Side-chain swaps in a minibinder for a sand fly PBP/GOBP-family protein

The starting design was an 86-residue helical minibinder that lay with its second helix against the target, a protein of the pheromone- and odorant-binding (PBP/GOBP) family from phlebotomine sand flies. All structures and outcomes here reflect a computer's prediction of the interface, and none was measured at the bench.

Target sequence: MKSLVFLILFVTLSWASDIEDCAKETKLSDEELARFQKDDLTSEDPTAHCFVKCLLAKKNFFDDAGLPKKEVIAPYLRGLNPDKDVKEIMADCLKLIAEDGSGSCLTTYMRYKCSIQKGLVVLS

Starting binder: SELERELRELSRLMMELMRLIEQFQRAQEIEERLEQQPENPEESERRQRRLRRIRRTMRRLIKAIIRVQLQILRVRRKIRRILENQ

The binder's Ile62, Ile66, Gln69, Leu70 and Leu73 ran along a mostly hydrophobic stretch of the target that included Ile19, Leu33, Phe36 and Leu123. Further along, the binder's Arg76 formed a salt bridge with target Glu20, and its Arg77 and Arg81 paired with target Asp30. Each step made one or more swaps in the best binder so far, which I call the parent.

The first step changed arginine 76 to glutamate, and the mutant was predicted to bind less avidly than the parent. The swap replaced the partner of target Glu20 with a like charge, and no reliable pose emerged. Repulsion in place of a salt bridge was the likely cause, and the arginine stayed.

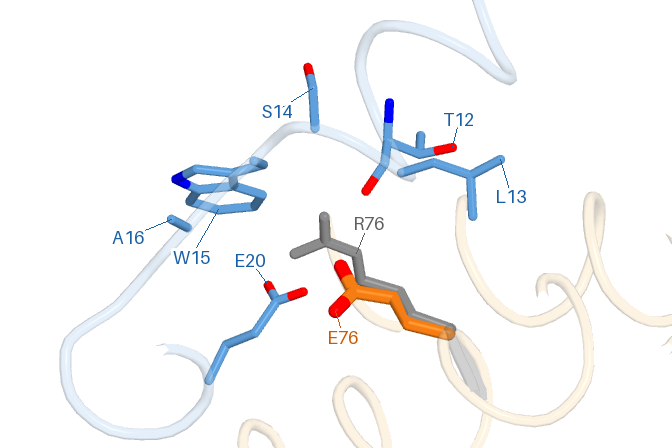
Arginine 76 to glutamate, overlaid on the parent's pose near target Trp15, Ala16 and Glu20, with the old side chain gray, the new one orange and target residues blue. Throughout, dashed lines are the polar contacts of just the one model drawn; some don't hold up in repeat predictions, and the text doesn't count them.

Next came leucine 83 to lysine, which, judged against the parent, greatly diminished predicted binding. The binder could no longer be placed with confidence. Leu83 had made no consistent contact with the target, so the contacts did not explain the loss. The leucine was retained.

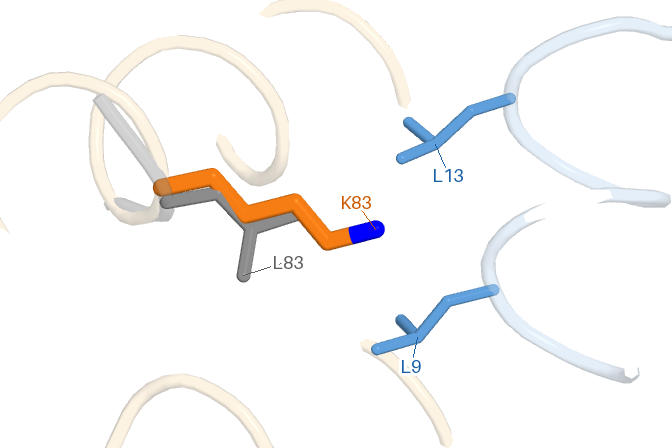
Leucine 83 to lysine, overlaid on the parent's pose near target Leu9 and Leu13.

Step three combined leucine 70 to tryptophan, arginine 80 to proline and arginine 81 to aspartate. Computationally, this binder bound comparably to the parent. The tryptophan kept the leucine's contacts with target Ile19, Phe36 and Gln37 and added Trp15 and Leu33, while the bridge from position 81 to target Asp30 disappeared. The pose shifted, bringing the binder's first helix against target Leu4 and Ile8 but giving up contacts with Val121 and Ser124. Gains and losses may have cancelled, and the parent stood.

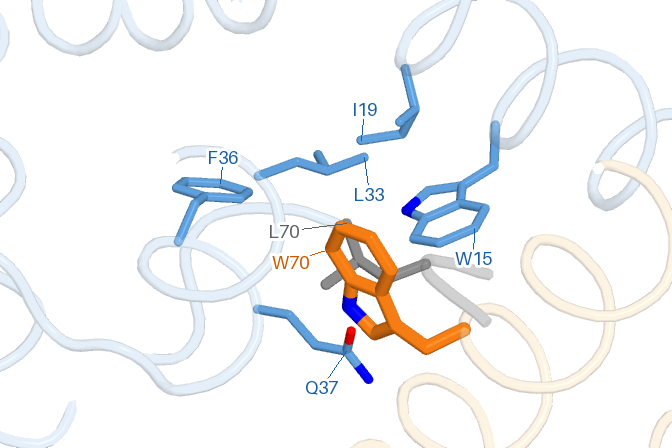
Leucine 70 to tryptophan, with target Trp15, Ile19, Leu33, Phe36 and Gln37.

The variant with arginine 52 to leucine, leucine 70 to tyrosine and arginine 80 to methionine was expected to bind far less tightly than the parent. It had no dependable pose and was dropped. Only Leu70 had been well engaged, but the larger tryptophan had just been accommodated there, so bulk alone was a poor explanation and no single swap could be blamed.

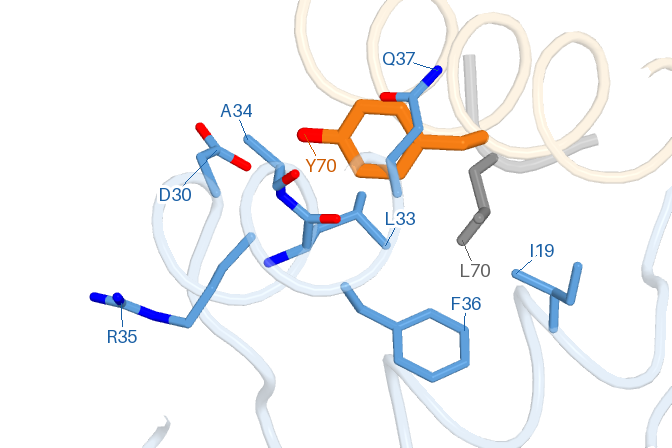
Leucine 70 to tyrosine, overlaid on the parent's pose near target Ile19, Leu33, Phe36 and Gln37.

For arginine 74 to leucine, the model suggested enhanced recognition of the target. The arginine had rested on target Leu33 and Ala34 and hydrogen-bonded to Gln37. Leucine kept the packing and also touched Asp30, and the binder's Ile21 reached target Trp15. Hydrogen bonds to Gln37 from binder positions 71 and 74 were lost, so a compact nonpolar side chain apparently mattered more here. This became the parent.

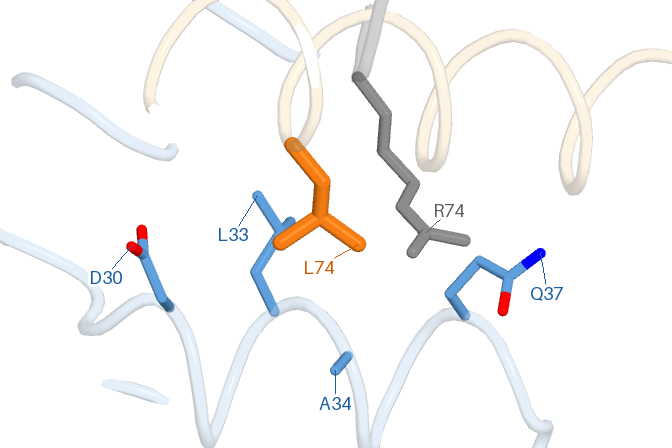
Arginine 74 to leucine, with target Asp30, Leu33, Ala34 and Gln37.

Step six changed isoleucine 66 to phenylalanine, giving a mutant predicted to bind more avidly than the parent. In that parent the isoleucine had touched target Ser124, whereas the ring reached Ile19 and Leu123. The larger side chain probably filled the space between these hydrophobic residues better. The swap was kept, although the binder's Ile21 left target Trp15 and its Arg67 lost a backbone hydrogen bond to target Gln37.

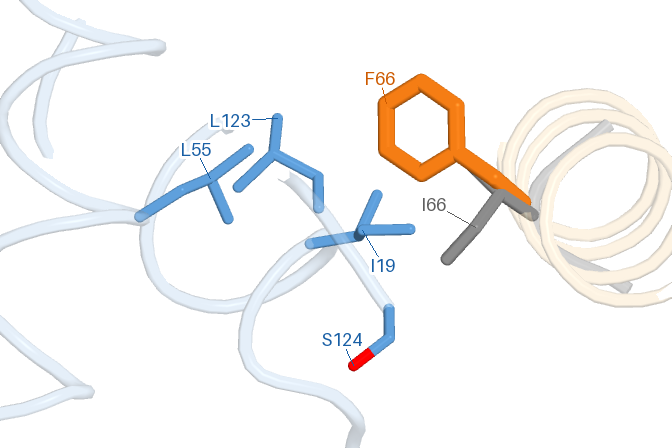
Isoleucine 66 to phenylalanine, with target Ile19, Leu55, Leu123 and Ser124.

Arginine 26 to glutamate, arginine 67 to lysine and glutamine 69 to isoleucine together conferred improved predicted binding over the parent. Position 26 had no regular target contact either way. Lys67 preserved the salt bridge to target Asp39 and leaned on Gln37. Where Gln69 had touched only target Ile19, Ile69 also covered Trp15 and Ala16, a good chemical match for that nonpolar patch. The credit could not be divided, and all three were carried forward.

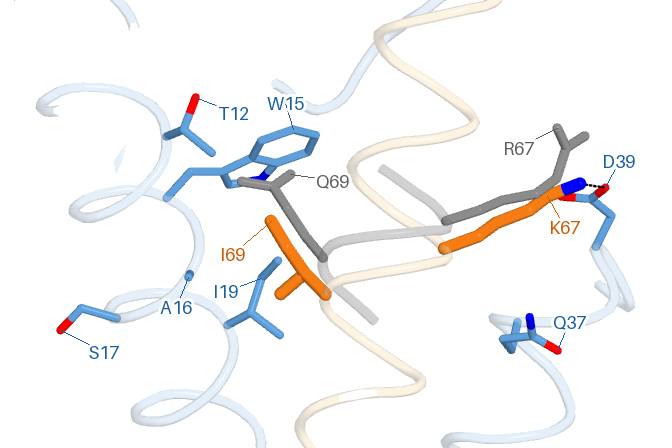
Glutamine 69 to isoleucine and arginine 67 to lysine, with target Trp15, Ala16, Ile19, Gln37 and Asp39.

Step eight brought glutamine 28 to leucine, leucine 73 to lysine and arginine 77 to leucine. In the calculation, this binder compared very unfavorably with the parent. It took a different pose, with Lys73 moving from target Glu20 and Leu33 to Ile19 and Ser124, and Leu28 making no lasting contact. Leucine at 77 could form neither the arginine's salt bridge to target Asp30 nor its hydrogen bond to the target's Leu28 backbone, which may have unseated the helix. The set was discarded.

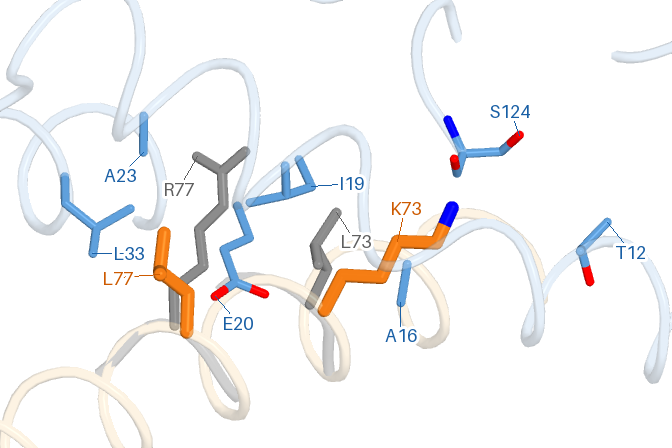
Arginine 77 to leucine and leucine 73 to lysine, with the old binder overlaid on the new pose near target Ile19, Glu20, Leu33 and Ser124.

The arginine 52 to lysine variant was expected to bind as well as the parent. Both side chains were positive and merely grazed target Asp83, so little changed and the arginine remained.

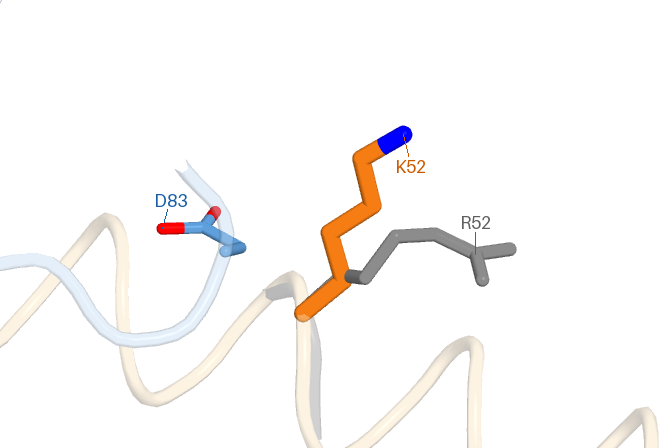
Arginine 52 to lysine, with target Asp83.

With isoleucine 21 to glutamine, glutamine 25 to isoleucine and arginine 59 to lysine, the model suggested essentially unchanged recognition. Gln21 hydrogen-bonded to target Thr12, which the isoleucine had packed against, and touched Ile8. Ile25 traded target Val5 for Leu4. Lys59 gained a salt bridge to target Asp83 but still sat near the like charge of Lys84. The new polar contacts brought no net benefit, and none of the swaps was kept.

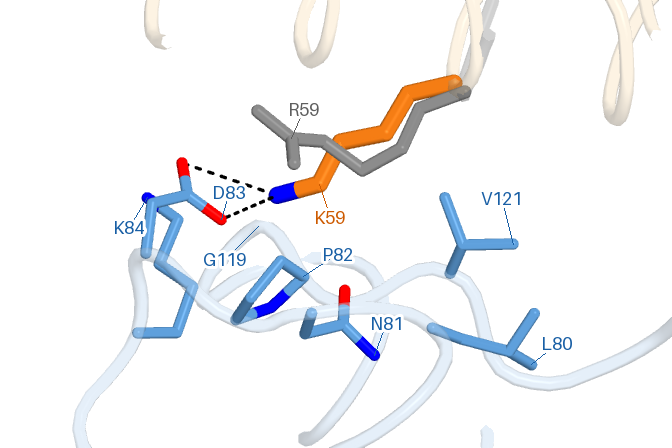
Arginine 59 to lysine, with target Asp83, Lys84 and Val121.

Step eleven made glutamine 71 to asparagine, leucine 73 to histidine and arginine 76 to asparagine, and the mutant was predicted to bind less avidly than the parent. Asn71 settled against target Gln37, and His73 added target Ile19 and Ala23 to the leucine's contacts. However, Asn76 lost the bridge to target Glu20, and the binder's Phe66 came off target Trp15. The missing bridge was a plausible cause, in line with the first step, though it was not isolated here. The parent was unchanged.

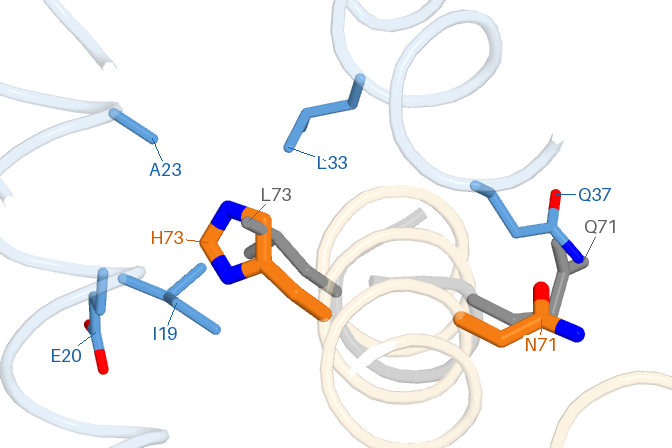
Leucine 73 to histidine and glutamine 71 to asparagine, with target Ile19, Glu20, Ala23, Leu33 and Gln37.

Relative to the parent, glutamine 28 to valine, phenylalanine 66 to valine and arginine 77 to tyrosine sharply diminished predicted binding. No convincing pose was found. The set removed both the ring that lay on target Trp15, Ile19 and Leu123 and the charge that paired with target Asp30. Either loss could have been responsible, and the variant was set aside.

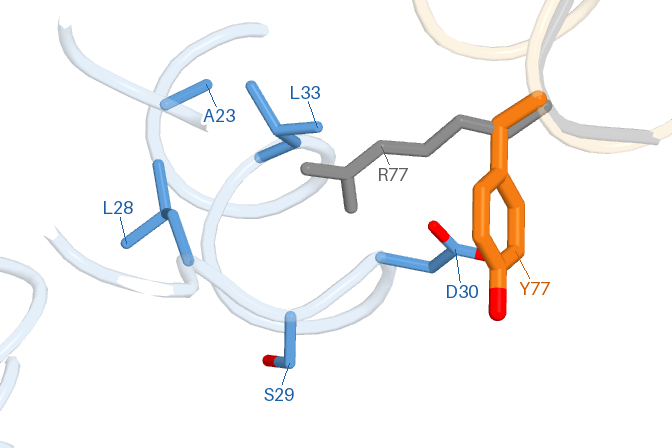
Arginine 77 to tyrosine, overlaid on the parent's pose near target Leu28, Asp30 and Leu33.

The next step combined glutamate 22 to isoleucine, glutamine 25 to threonine and leucine 70 to isoleucine. Computationally, this binder bound more favorably than the parent. Position 22 stayed clear of the target, while Thr25 added target Leu4 to the glutamine's Val5 and Ile8. Position 70 traded target Phe36 for Leu33, and the binder's Phe66 picked up Phe36. The binder's Ile21 and Glu29 also reached target Leu9 and Leu4, respectively. Closer packing by both helices may have explained the gain, and the three swaps entered the parent together.

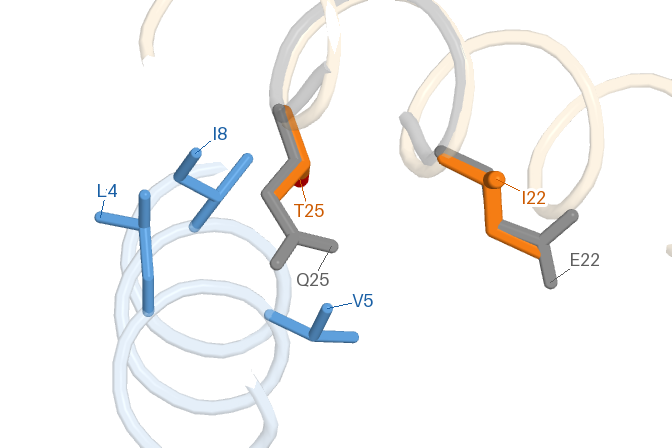
Glutamine 25 to threonine and glutamate 22 to isoleucine, with target Leu4, Val5 and Ile8.

The variant carrying isoleucine 21 to glutamine, arginine 59 to lysine and isoleucine 69 to glutamate was expected to bind less tightly than the parent. Lys59 again bridged to target Asp83, but Glu69 lost target Trp15 and Ala16. The pose shifted, Gln21 left the target, and other first-helix contacts fell away. The first two swaps had been tolerated in step ten, on an earlier parent, so suspicion fell on putting a charge against the nonpolar patch. Nothing was kept.

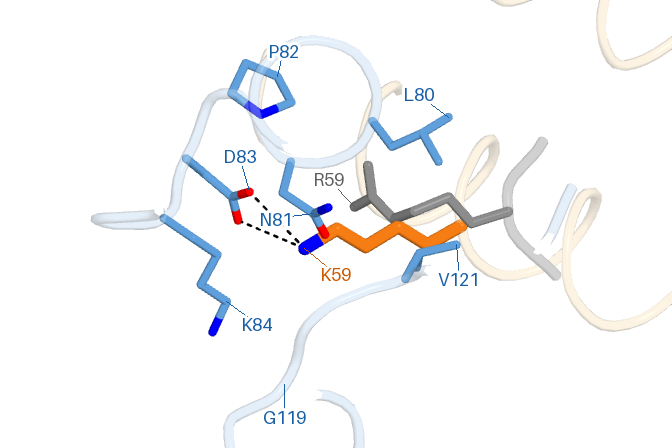
Arginine 59 to lysine, with target Pro82, Asp83, Lys84 and Val121.

For arginine 77 to isoleucine, the model suggested severely hindered recognition. The arginine had bonded to target Asp30 and the Leu28 backbone while lying across Leu33, and without it the pose became uncertain. Made alone, this swap showed that the position mattered in its own right, presumably for its polar bonds. Arg77 stayed.

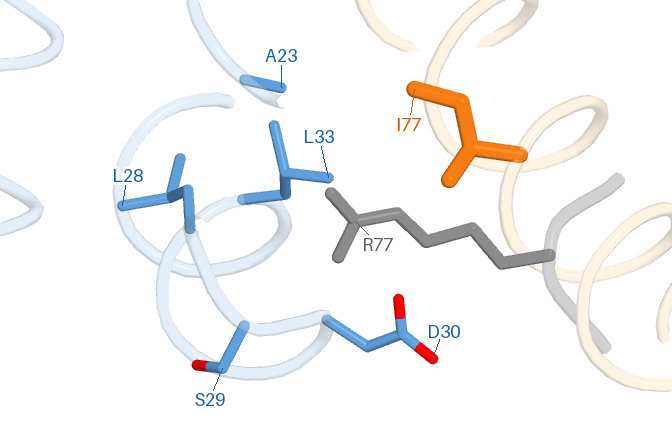
Arginine 77 to isoleucine, overlaid on the parent's pose near target Leu28, Asp30 and Leu33.

The isoleucine 69 to histidine mutant was predicted to bind less avidly than the parent. Histidine touched the same target residues, Trp15, Ala16 and Ile19, but the binder's first helix lost contacts with target Leu4, Ile8 and Leu9. A flat, polar ring probably fitted the patch less well and disturbed the neighboring packing, so the isoleucine remained.

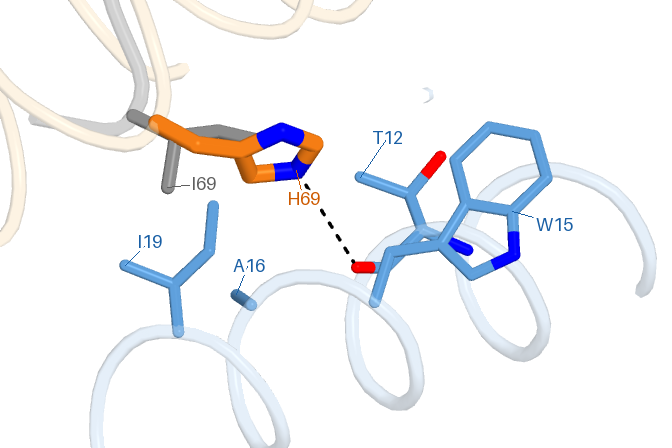
Isoleucine 69 to histidine, with target Thr12, Trp15, Ala16 and Ile19.

Judged against the parent, arginine 77 to valine conferred much weaker predicted binding. Again there was no trustworthy pose, and the swap was rejected. Like the leucine, tyrosine and isoleucine tried there, valine lacked the long, positively charged side chain that seemed necessary to engage both Asp30 and the backbone of the target's loop.

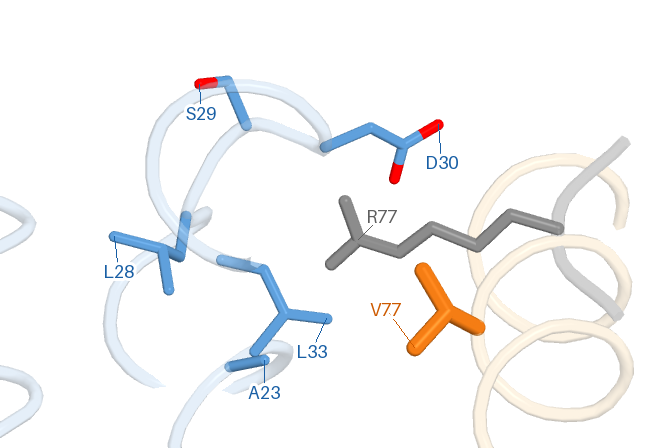
Arginine 77 to valine, overlaid on the parent's pose near target Leu28, Ser29, Asp30 and Leu33.

Step eighteen changed isoleucine 21 to valine, and the computed binding was comparable to the parent's. Valine held the same contacts with target Ile8, Leu9 and Thr12, and the binder's Leu17 also met Thr12. One carbon fewer seemed to matter little, and the swap was not adopted.

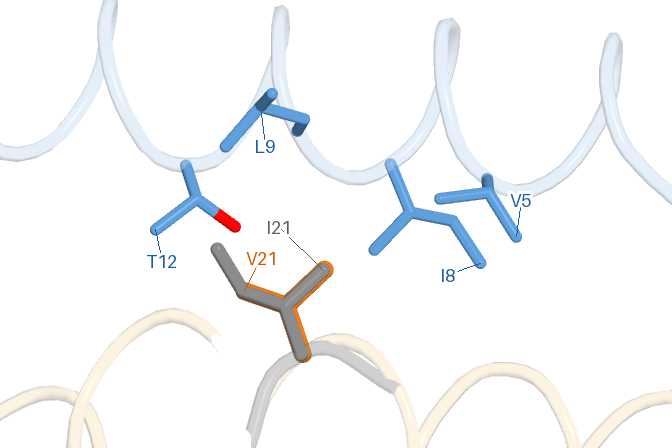
Isoleucine 21 to valine, with target Val5, Ile8, Leu9 and Thr12.

The best design was therefore the one from step thirteen, which had a confidently modelled interface and was predicted to bind far better than the start. It differed from the start by Ile22, Thr25, Glu26, Phe66, Lys67, Ile69, Ile70 and Leu74.

Final binder: SELERELRELSRLMMELMRLIIQFTEAQEIEERLEQQPENPEESERRQRRLRRIRRTMRRLIKAIFKVIIQILLVRRKIRRILENQ

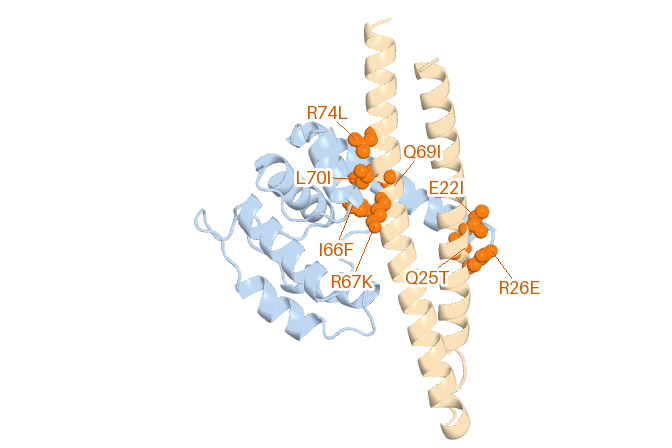
The whole final complex, with the target pale blue, the binder pale orange and side chains that differ from the start as orange spheres.

Overall, the predictions favored a hydrophobic middle on the binder's second helix, with positive charges alongside. The middle did best with phenylalanine at 66 against target Trp15, Ile19, Phe36 and Leu123, isoleucine at 69 on target Trp15, Ala16 and Ile19, and leucine at 74 on target Leu33. Aliphatic residues at 70 and 73 completed that surface, though neither position was tested alone. Among the charges, Arg77 at target Asp30 and the Leu28 backbone had the strongest support, followed by Arg76 at target Glu20. The first helix added packing on the target's N-terminal residues, with some latitude at binder positions 21 and 25.

The predictions argued against uncharged replacements at 77, an acid at 76, histidine and probably glutamate at 69, and, for reasons the contacts left open, lysine at 83. Extra contacts were no guarantee of progress, since variants with a broader footprint at 70 or a new salt bridge at 59 were predicted to bind no better.